# Designing an antibody against a TfoX N-terminal domain protein

The target is a TfoX N-terminal domain-containing protein from Bacillaceae.

Target sequence: MEGTIERFESLRTELINHYEATKGSIFGHKGLKVQGKVFVFYNEPNIVVKLKSDDVVRALKLNGAKNFDPMGGKPMREWVEIPYGDHQQWFEYSLKGMAYVKSLLKK

Starting antibody Fv, each chain numbered sequentially: VH: QVQLVQSGAEVKKPGASVKVSCKASGYTFTDSLMHWVRQAPGQGLEWMGEISPRFGYANYNEKFKSRVTMTRDTSTSTVYMELSSLRSEDTAVYYCARSEKKGKKMLWGQGTTVTVSS VL: DIQMTQSPSSLSASVGDRVTITCRASQGINSRLAWYQQKPGKAPKLLIYSASSLATGVPSRFSGSGSGTDFTFTISSLQPEDIATYYCQQRYLLPRTFGQGTKLEIK

Co-folded model of the target and the binder:
């Protein structure tokens, strides 16, 4: 099995090469941007992705997924941390995140 | 050389299913994105969906989402498109197409004619 | 879904003429626009990607321009072998959508 960072780098390469994502980072975490805004980043050993509300509900049903809570006790409503145990869904949710962030940037 | 070879023509009755294959050669199968595009007689191009050979994940045009399944087999470098509950309106040529990095190149299969008639 | 409207639906021109086809998107697509040529009985062929970038092996008489919603495809000096139907395609949102096509004939 690939290591966790290798799985994220594979997904990153696919989204850059075949979709409209670009390299990015947020607070030192490797990530991806669409039109200048981060939609997913790597938080070892998990990814953290920004999702619209119905996708948040679905993502939180994944085993071990939770709202991103970097400060402890103040979960970020639109950001879901998805553990490596669900890595087969990482690509799907990254695509959903990219679409959501792009929809927020219209105009 | 880089090639996409599709399965042969199909004649089907309404309500049946069809599964079209597209075998890739001459490049690293997982380095590209594969699309399915159809064209009814005398009509324009209609994008049906795409599949990532690397991840096995497909994005479908919502028009077909309940009836289309796209899969791949990395061991044979082949993608498949299966369309169920066929109607006469599904009579078309079905193309697979490979997009390279950033969509700078496109390679198309030869097309597969599917005819749906009673 | 993003609607792509081509104009004209068909046209006739003489060898040597400058030919212009337009494509309008129902919403902004930045420069995520491709142009294809399709000859009868053949698969489409990519001519232009990213609105203005010429695909490998495509003659320099073909060009594209535009961004946002309004795009133009130009053949600077029409040749007999350019008889085909031309399609635009947006690559900005899923589903990818094509224009209805422009049939080009030689007088």
């Amino acid at each position: 099995m690939e290591g966790t960072i290798e799985r994220f780098e594979s997904l990153r390469t696919e989204l850059i090469n075949h979709y409209e994502a670009t390299k990015g980072s947020i607070f030192g975490h490797k990530g991806l941007k669409v039109q200048g805004k981060v939609f997913v980043f790597y938080n070892e050993p998990n990814i953290v992705v920004k999702l619209k509300s119905d996708d948040v509900v679905r993502a939180l049903k994944l085993n071990g997924a939770k709202n991103f809570d970097p400060m402890g006790g103040k979960p970020m409503r639109e950001w879901v941390e998805i553990p490596y145990g669900d890595h087969q869904q990482w690509f799907e949710y990254s695509l959903k995140g990219m679409a959501y962030v792009k929809s927020l940037l219209k105009k | 050389q880089v090639q996409l070879v599709q399965s042969g023509a199909e004649v089907k009755k309404p309500g049946a299913s069809v599964k079209v294959s597209c075998k890739a050669s001459g490049y690293t199968f997982t380095d590209s994105l594969m699309h399915w595009v159809r064209q009814a007689p005398g009509q324009g191009l209609e994008w049906m969906g795409e599949i990532s050979p690397r991840f096995g994940y497909a994005n479908y045009n919502e028009k077909f989402k309940s009836r289309v399944t796209m899969t791949r087999d990395t061991s044979t470098s082949t993608v498949y498109m299966e369309l169920s509950s066929l109607r006469s309106e599904d009579t078309a040529v079905y193309y697979c197409a490979r997009s390279e990095k950033k969509g700078k190149k496109m390679l198309w299969g030869q097309g597969t004619t599917v005819t749906v008639s009673s | 879904d993003i609607q792509m409207t081509q104009s004209p639906s068909s046209l006739s021109a003489s060898v040597g003429d400058r030919v212009t086809i337009t494509c309008r998107a129902s919403q902004g697509i930045n420069s995520r626009l491709a142009w294809y040529q399709q000859k009868p009985g053949k698969a489409p062929k990519l001519l232009i990607y990213s609105a203005s970038s010429l695909a490998t092996g495509v003659p320099s008489r073909f060009s594209g321009s535009g961004s946002g919603t309004d795009f133009t495809f130009t053949i600077s000096s029409l040749q007999p072998e350019d008889i085909a139907t031309y399609y635009c395609q947006q690559r900005y949102l899923l589903p990818r959508t094509f224009g209805q096509g422009t049939k080009l004939e030689i007088k």

All structures and binding effects here are computed estimates, untested by experiment.

Step 1. Problem: On the heavy chain (H:, with L: for light and no prefix for the target), H:Asp31 hydrogen-bonds through its backbone to His18, and H:Leu33 rests against His18 and Tyr19. Is H:D31H with H:L33F predicted to be beneficial, detrimental or neutral? Solution: Strongly detrimental, so the start remains the working design. No reliable bound arrangement emerges. The larger rings may crowd His18 and Tyr19, but neither substitution can be blamed alone.

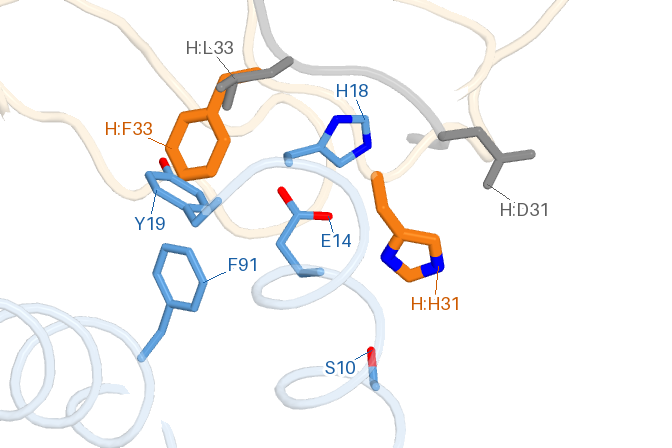
H:L33F and H:D31H overlaid on the earlier pose near His18 and Tyr19, with old side chains gray, new ones orange and target residues blue. These views use one predicted model apiece and draw its polar contacts as dashes; the text goes by what most predictions agree on, which may be fewer bonds.

Step 2. Problem: H:Ser52 hydrogen-bonds to Glu14 and touches Phe91, H:Tyr57 lies against Phe91, Glu92 and Leu95, and L:Leu93 meets Lys102. Do H:S52D, H:Y57I and L:L93M leave the target bound more firmly in the model? Solution: No, far less firmly, and they are dropped. The antibody cannot be placed with confidence. Repulsion between the new aspartate and Glu14 is one possible cause.

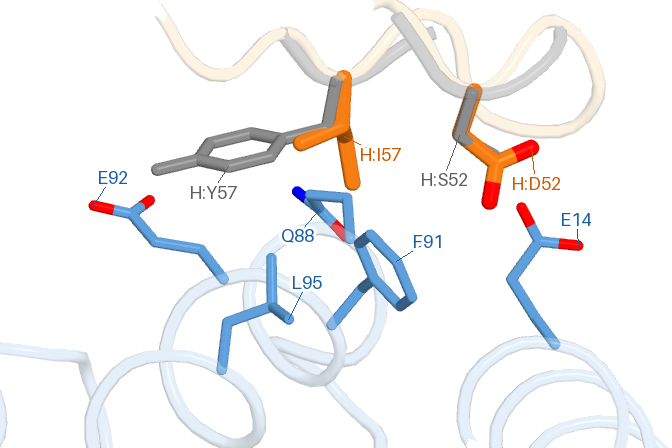
H:Y57I and H:S52D overlaid on the earlier pose near Glu14, Phe91 and Leu95.

Step 3. Problem: In CDR-H2, H:Phe55 contacts Arg7, Ser10, Leu11, Glu14 and Phe91. Does H:F55L tighten or loosen the modelled complex? Solution: It tightens it and joins the working design. Leucine keeps all those partners except Arg7, while H:Tyr57 shifts from Phe91, Glu92 and Leu95 to Gln88. A smaller side chain may let the loop settle better against the target's helices.

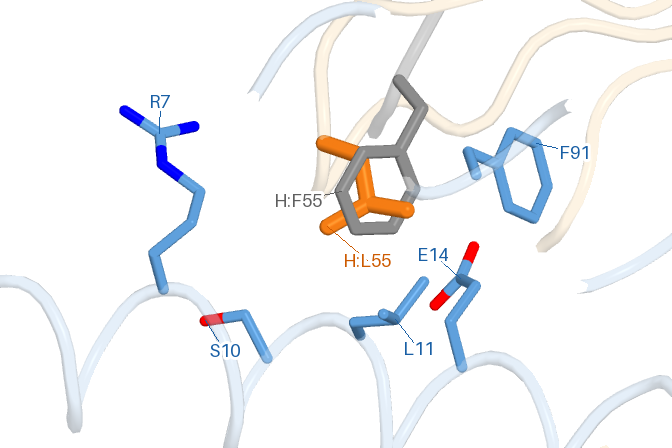
H:F55L beside Arg7, Ser10, Leu11, Glu14 and Phe91.

Step 4. Problem: H:Arg54 touches Ser10 and forms a salt bridge with Glu14, while H:Leu55 contacts both, plus Leu11 and Phe91. After H:R54S and H:L55F, does predicted binding go down? Solution: Yes, it goes down, and neither is kept. Serine only grazes Glu14, and new backbone hydrogen bonds from H:Phe55 to His87 and Gln88 do not compensate. Both the lost salt bridge and the restored ring probably contribute.

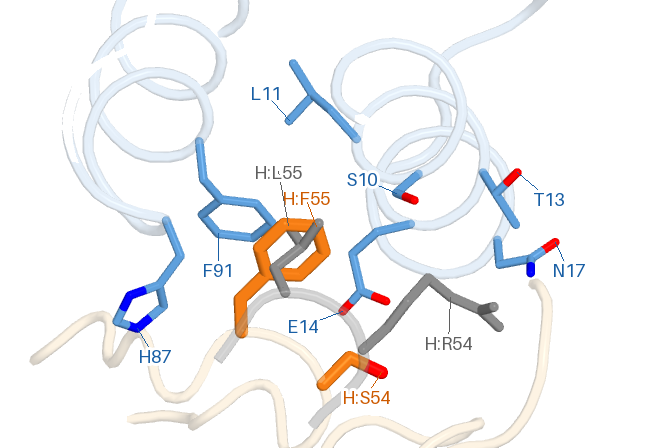
H:R54S and H:L55F near Ser10, Glu14, His87 and Phe91.

Step 5. Problem: H:Ala58, also in CDR-H2, has no lasting contact with the target. How would you describe the expected impact of H:A58Y on binding? Solution: Positive, most likely, and it is carried forward. Tyrosine lies against Gln88 and hydrogen-bonds to it through the backbone, while H:Tyr57 gains Leu11, Glu14 and Phe91. This broader packing seems to outweigh contacts lost at H:Asp31 and H:Ser52.

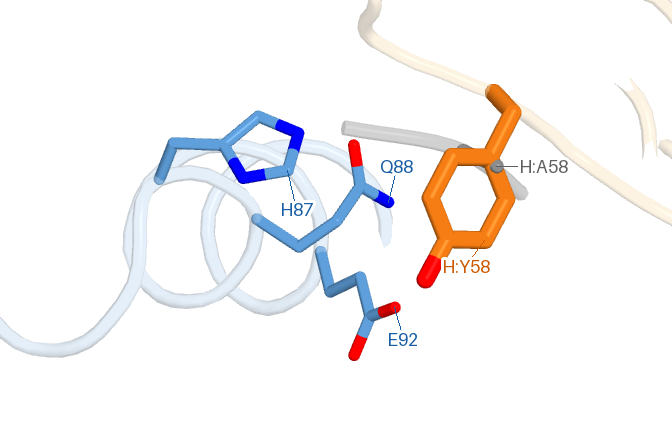
H:A58Y with His87, Gln88 and Glu92.

Step 6. Problem: H:Lys101 in CDR-H3 touches Asn17, and L:Tyr92 in CDR-L3 holds Lys102 by packing and a backbone hydrogen bond. Which label fits the prediction for H:K101L with L:Y92K: beneficial, detrimental or neutral? Solution: Detrimental, so both are discarded. The leucine finds no stable partner, and the new lysine hardly reaches Lys102. Trading an aromatic surface for a like charge plausibly hurts, though the two effects cannot be separated.

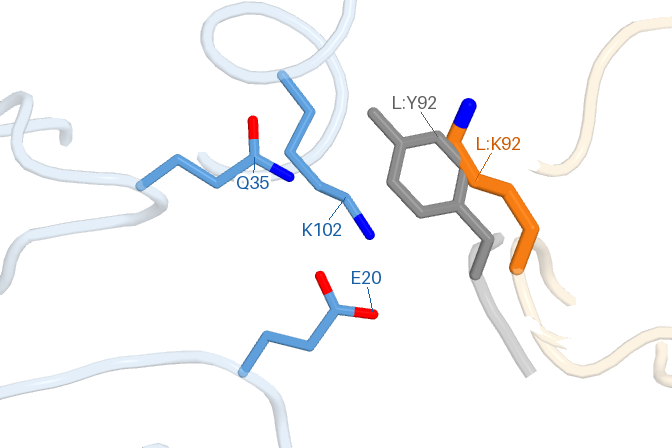
L:Y92K with Glu20, Gln35 and Lys102.

Step 7. Problem: H:Glu100 in CDR-H3 brushes His18, and L:Asn30 in CDR-L1 hydrogen-bonds to Gln35. Is the target expected to be held more firmly after H:E100D and L:N30D? Solution: Yes, more firmly, and both enter the working design. The contacts stay the same and do not explain the gain.

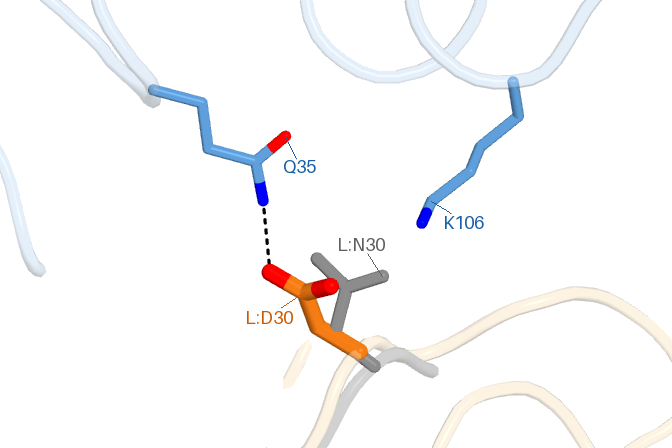
L:N30D with Gln35 and Lys106.

Step 8. Problem: H:Ser52 in CDR-H2 hydrogen-bonds to Glu14. In the model, does H:S52T tighten or loosen the complex? Solution: Neither appreciably, so serine stays. Threonine keeps the bond and adds contact with His18, but H:Lys102 loses its hydrogen bonds to the Ile16 and Asn17 backbone. These changes may cancel.

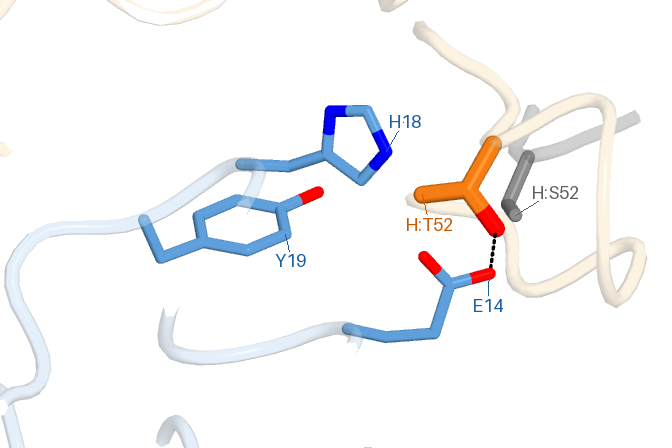
H:S52T with Glu14, His18 and Tyr19.

Step 9. Problem: In CDR-H1, H:Asp31 now only skims His18, while H:Leu33 sits against it. Does computed binding fall after H:D31Y and H:L33N? Solution: Yes, steeply, and the pair is rejected. Tyrosine still only skims His18. Asparagine keeps that contact and hydrogen-bonds to Glu14, while H:Lys102 loses its bonds to the target backbone. Burying a polar amide in place of leucine may cost more than the new bond repays, although the tyrosine could share the blame.

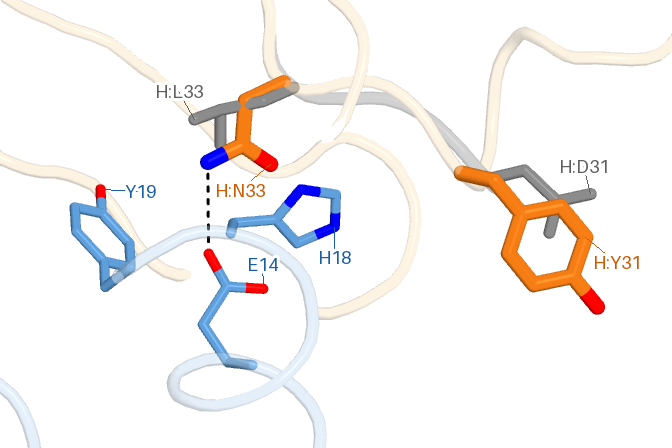
H:L33N and H:D31Y with Glu14, His18 and Tyr19.

Step 10. Problem: L:Pro95 in CDR-L3 makes no persistent target contact. What impact on binding would you predict for L:P95T? Solution: Very negative, most likely, so proline stays. Threonine also makes no lasting contact, and the hydrogen bonds from H:Asn59 to Tyr19 and from L:Tyr92 to Lys102 disappear. Proline's rigid ring probably shapes the loop and positions residues around it.

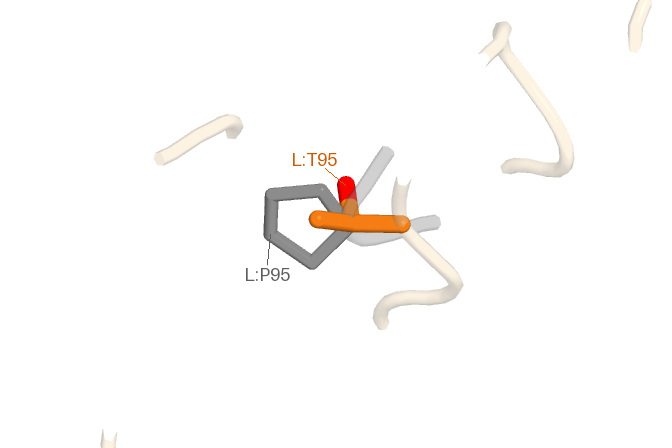
L:P95T, with no target residue near enough to draw.

Step 11. Problem: H:Glu50 in CDR-H2 lies against Tyr19 and hydrogen-bonds to it. Is H:E50M computed to be beneficial, detrimental or neutral? Solution: Severely detrimental, and glutamate is retained. The model finds no dependable complex. Methionine presumably cannot replace the carboxylate as an acceptor for the Tyr19 hydroxyl.

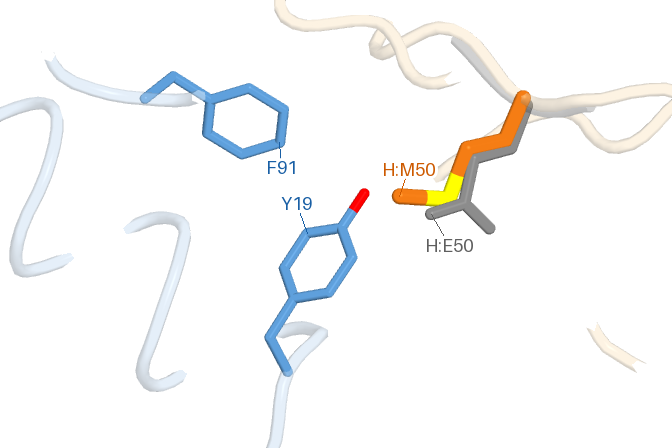
H:E50M overlaid on the earlier pose near Tyr19 and Phe91.

Step 12. Problem: H:Ser52 bonds to Glu14, L:Ala55 in CDR-L2 has no regular target partner, and L:Leu93 now touches Ala99. Do H:S52T, L:A55Q and L:L93S give a firmer predicted hold? Solution: Yes, a firmer one, and all three are adopted. Threonine again adds His18, while neither light-chain residue steadily engages the target. H:Leu33 regains Tyr19, and H:Lys101 leaves Asn17 for His18 and the Ile16 backbone as H:Lys102 lets go. Since H:S52T alone is neutral, one or both light-chain substitutions probably help indirectly, perhaps together with it.

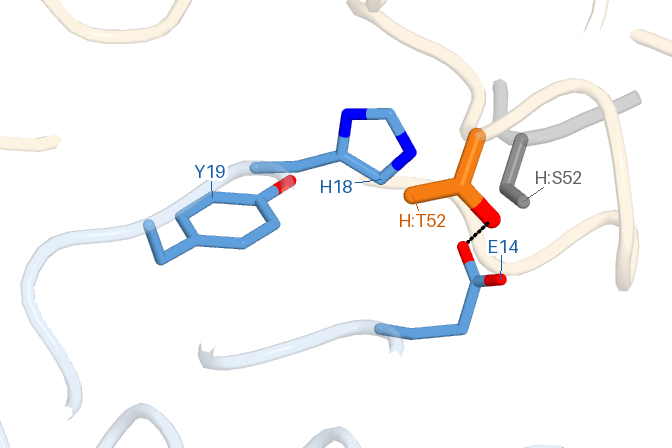
H:S52T beside Glu14, His18 and Tyr19.

Step 13. Problem: H:Tyr58 meets Gln88 through packing and a backbone hydrogen bond. Does H:Y58S tighten or loosen the computed complex? Solution: It loosens it greatly, so tyrosine remains. Serine preserves the backbone bond but loses the packing, which suggests that the ring supplies the benefit, as neither alanine nor serine matches it.

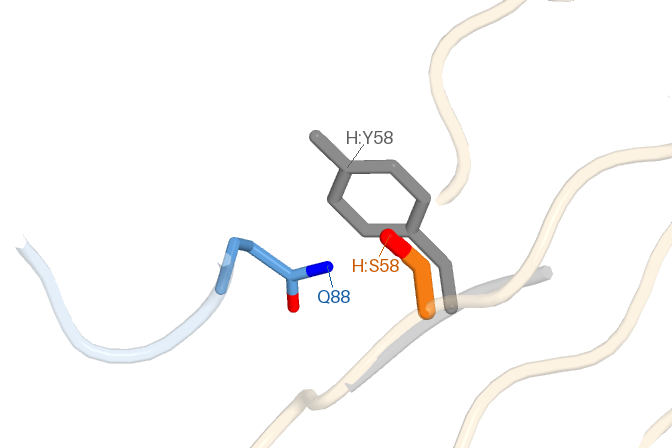
H:Y58S beside Gln88.

Step 14. Problem: H:Leu55 rests on Ser10 and Glu14, and its backbone bonds to His87. Does predicted binding drop after H:L55G? Solution: No, it stays about level, and the working design keeps leucine. Glycine's backbone bonds to Glu14 and His87, and H:Tyr57 takes over Ser10. These contacts may offset the missing side chain, so bulk appears unnecessary here.

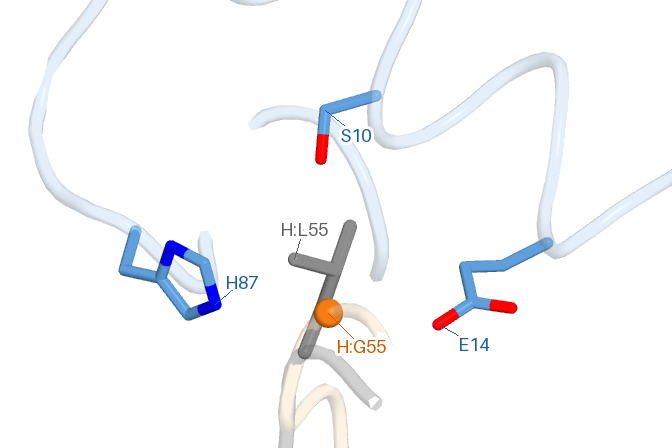
H:L55G with Ser10, Glu14 and His87.

Step 15. Problem: L:Asp30 now makes only glancing contact with Gln35. How would you describe the modelled impact of L:D30N? Solution: Negligible, most likely, and aspartate stays. Asparagine has no steady partner, so the charge seems unimportant in this setting. That hints at a role for H:E100D in step 7, though it is never tested alone.

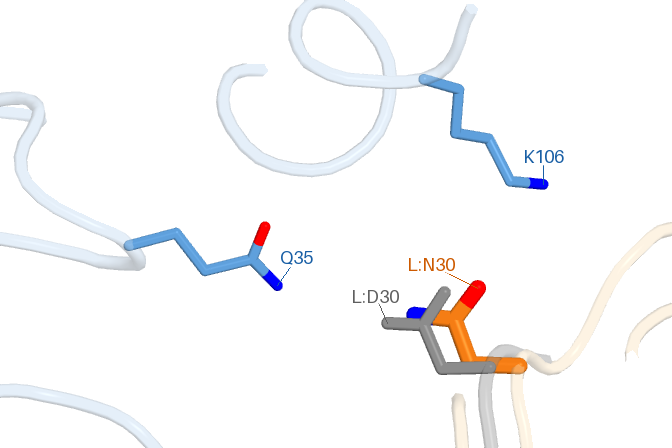
L:D30N with Gln35 and Lys106.

The best design is the one from step 12, predicted to bind far better than the start. It carries H:S52T, H:F55L, H:A58Y, H:E100D, L:N30D, L:A55Q and L:L93S.

Final sequence: VH: QVQLVQSGAEVKKPGASVKVSCKASGYTFTDSLMHWVRQAPGQGLEWMGEITPRLGYYNYNEKFKSRVTMTRDTSTSTVYMELSSLRSEDTAVYYCARSDKKGKKMLWGQGTTVTVSS VL: DIQMTQSPSSLSASVGDRVTITCRASQGIDSRLAWYQQKPGKAPKLLIYSASSLQTGVPSRFSGSGSGTDFTFTISSLQPEDIATYYCQQRYSLPRTFGQGTKLEIK

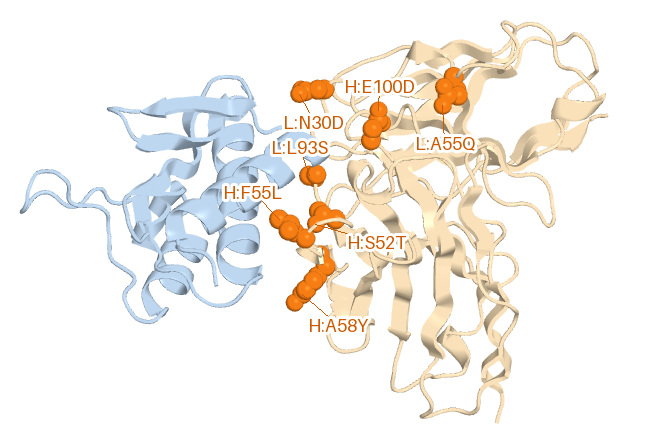
The final complex, with the target pale blue, the antibody pale orange and side chains that differ from the start as orange spheres.

The predictions favor an interface led by CDR-H2. Tyr19 is best met by hydrogen bonds from H:Glu50 and H:Asn59, with nonpolar H:Leu33 against it and His18. Glu14 suits a small hydroxyl side chain, H:Ser52 or H:Thr52, and the positive charge of H:Arg54. Aromatic rings supply packing, with H:Tyr58 on Gln88 and H:Tyr57 across Leu11, Glu14, His87 and Phe91. By contrast, H:Leu55 does better than phenylalanine and can give way to glycine.

Elsewhere, the favored design has H:Lys101 bonding to the target backbone, L:Arg32 pairing with Glu20, L:Tyr92 against Lys102, and L:Pro95 as a likely structural support. The predictions argue most clearly against making H:Glu50 nonpolar, shrinking H:Tyr58 or replacing L:Pro95. More tentatively, because these substitutions come in combinations, they discourage rings in place of H:Asp31, an aromatic or polar replacement for H:Leu33, an acid beside Glu14, removal of H:Arg54 and a positive charge facing Lys102.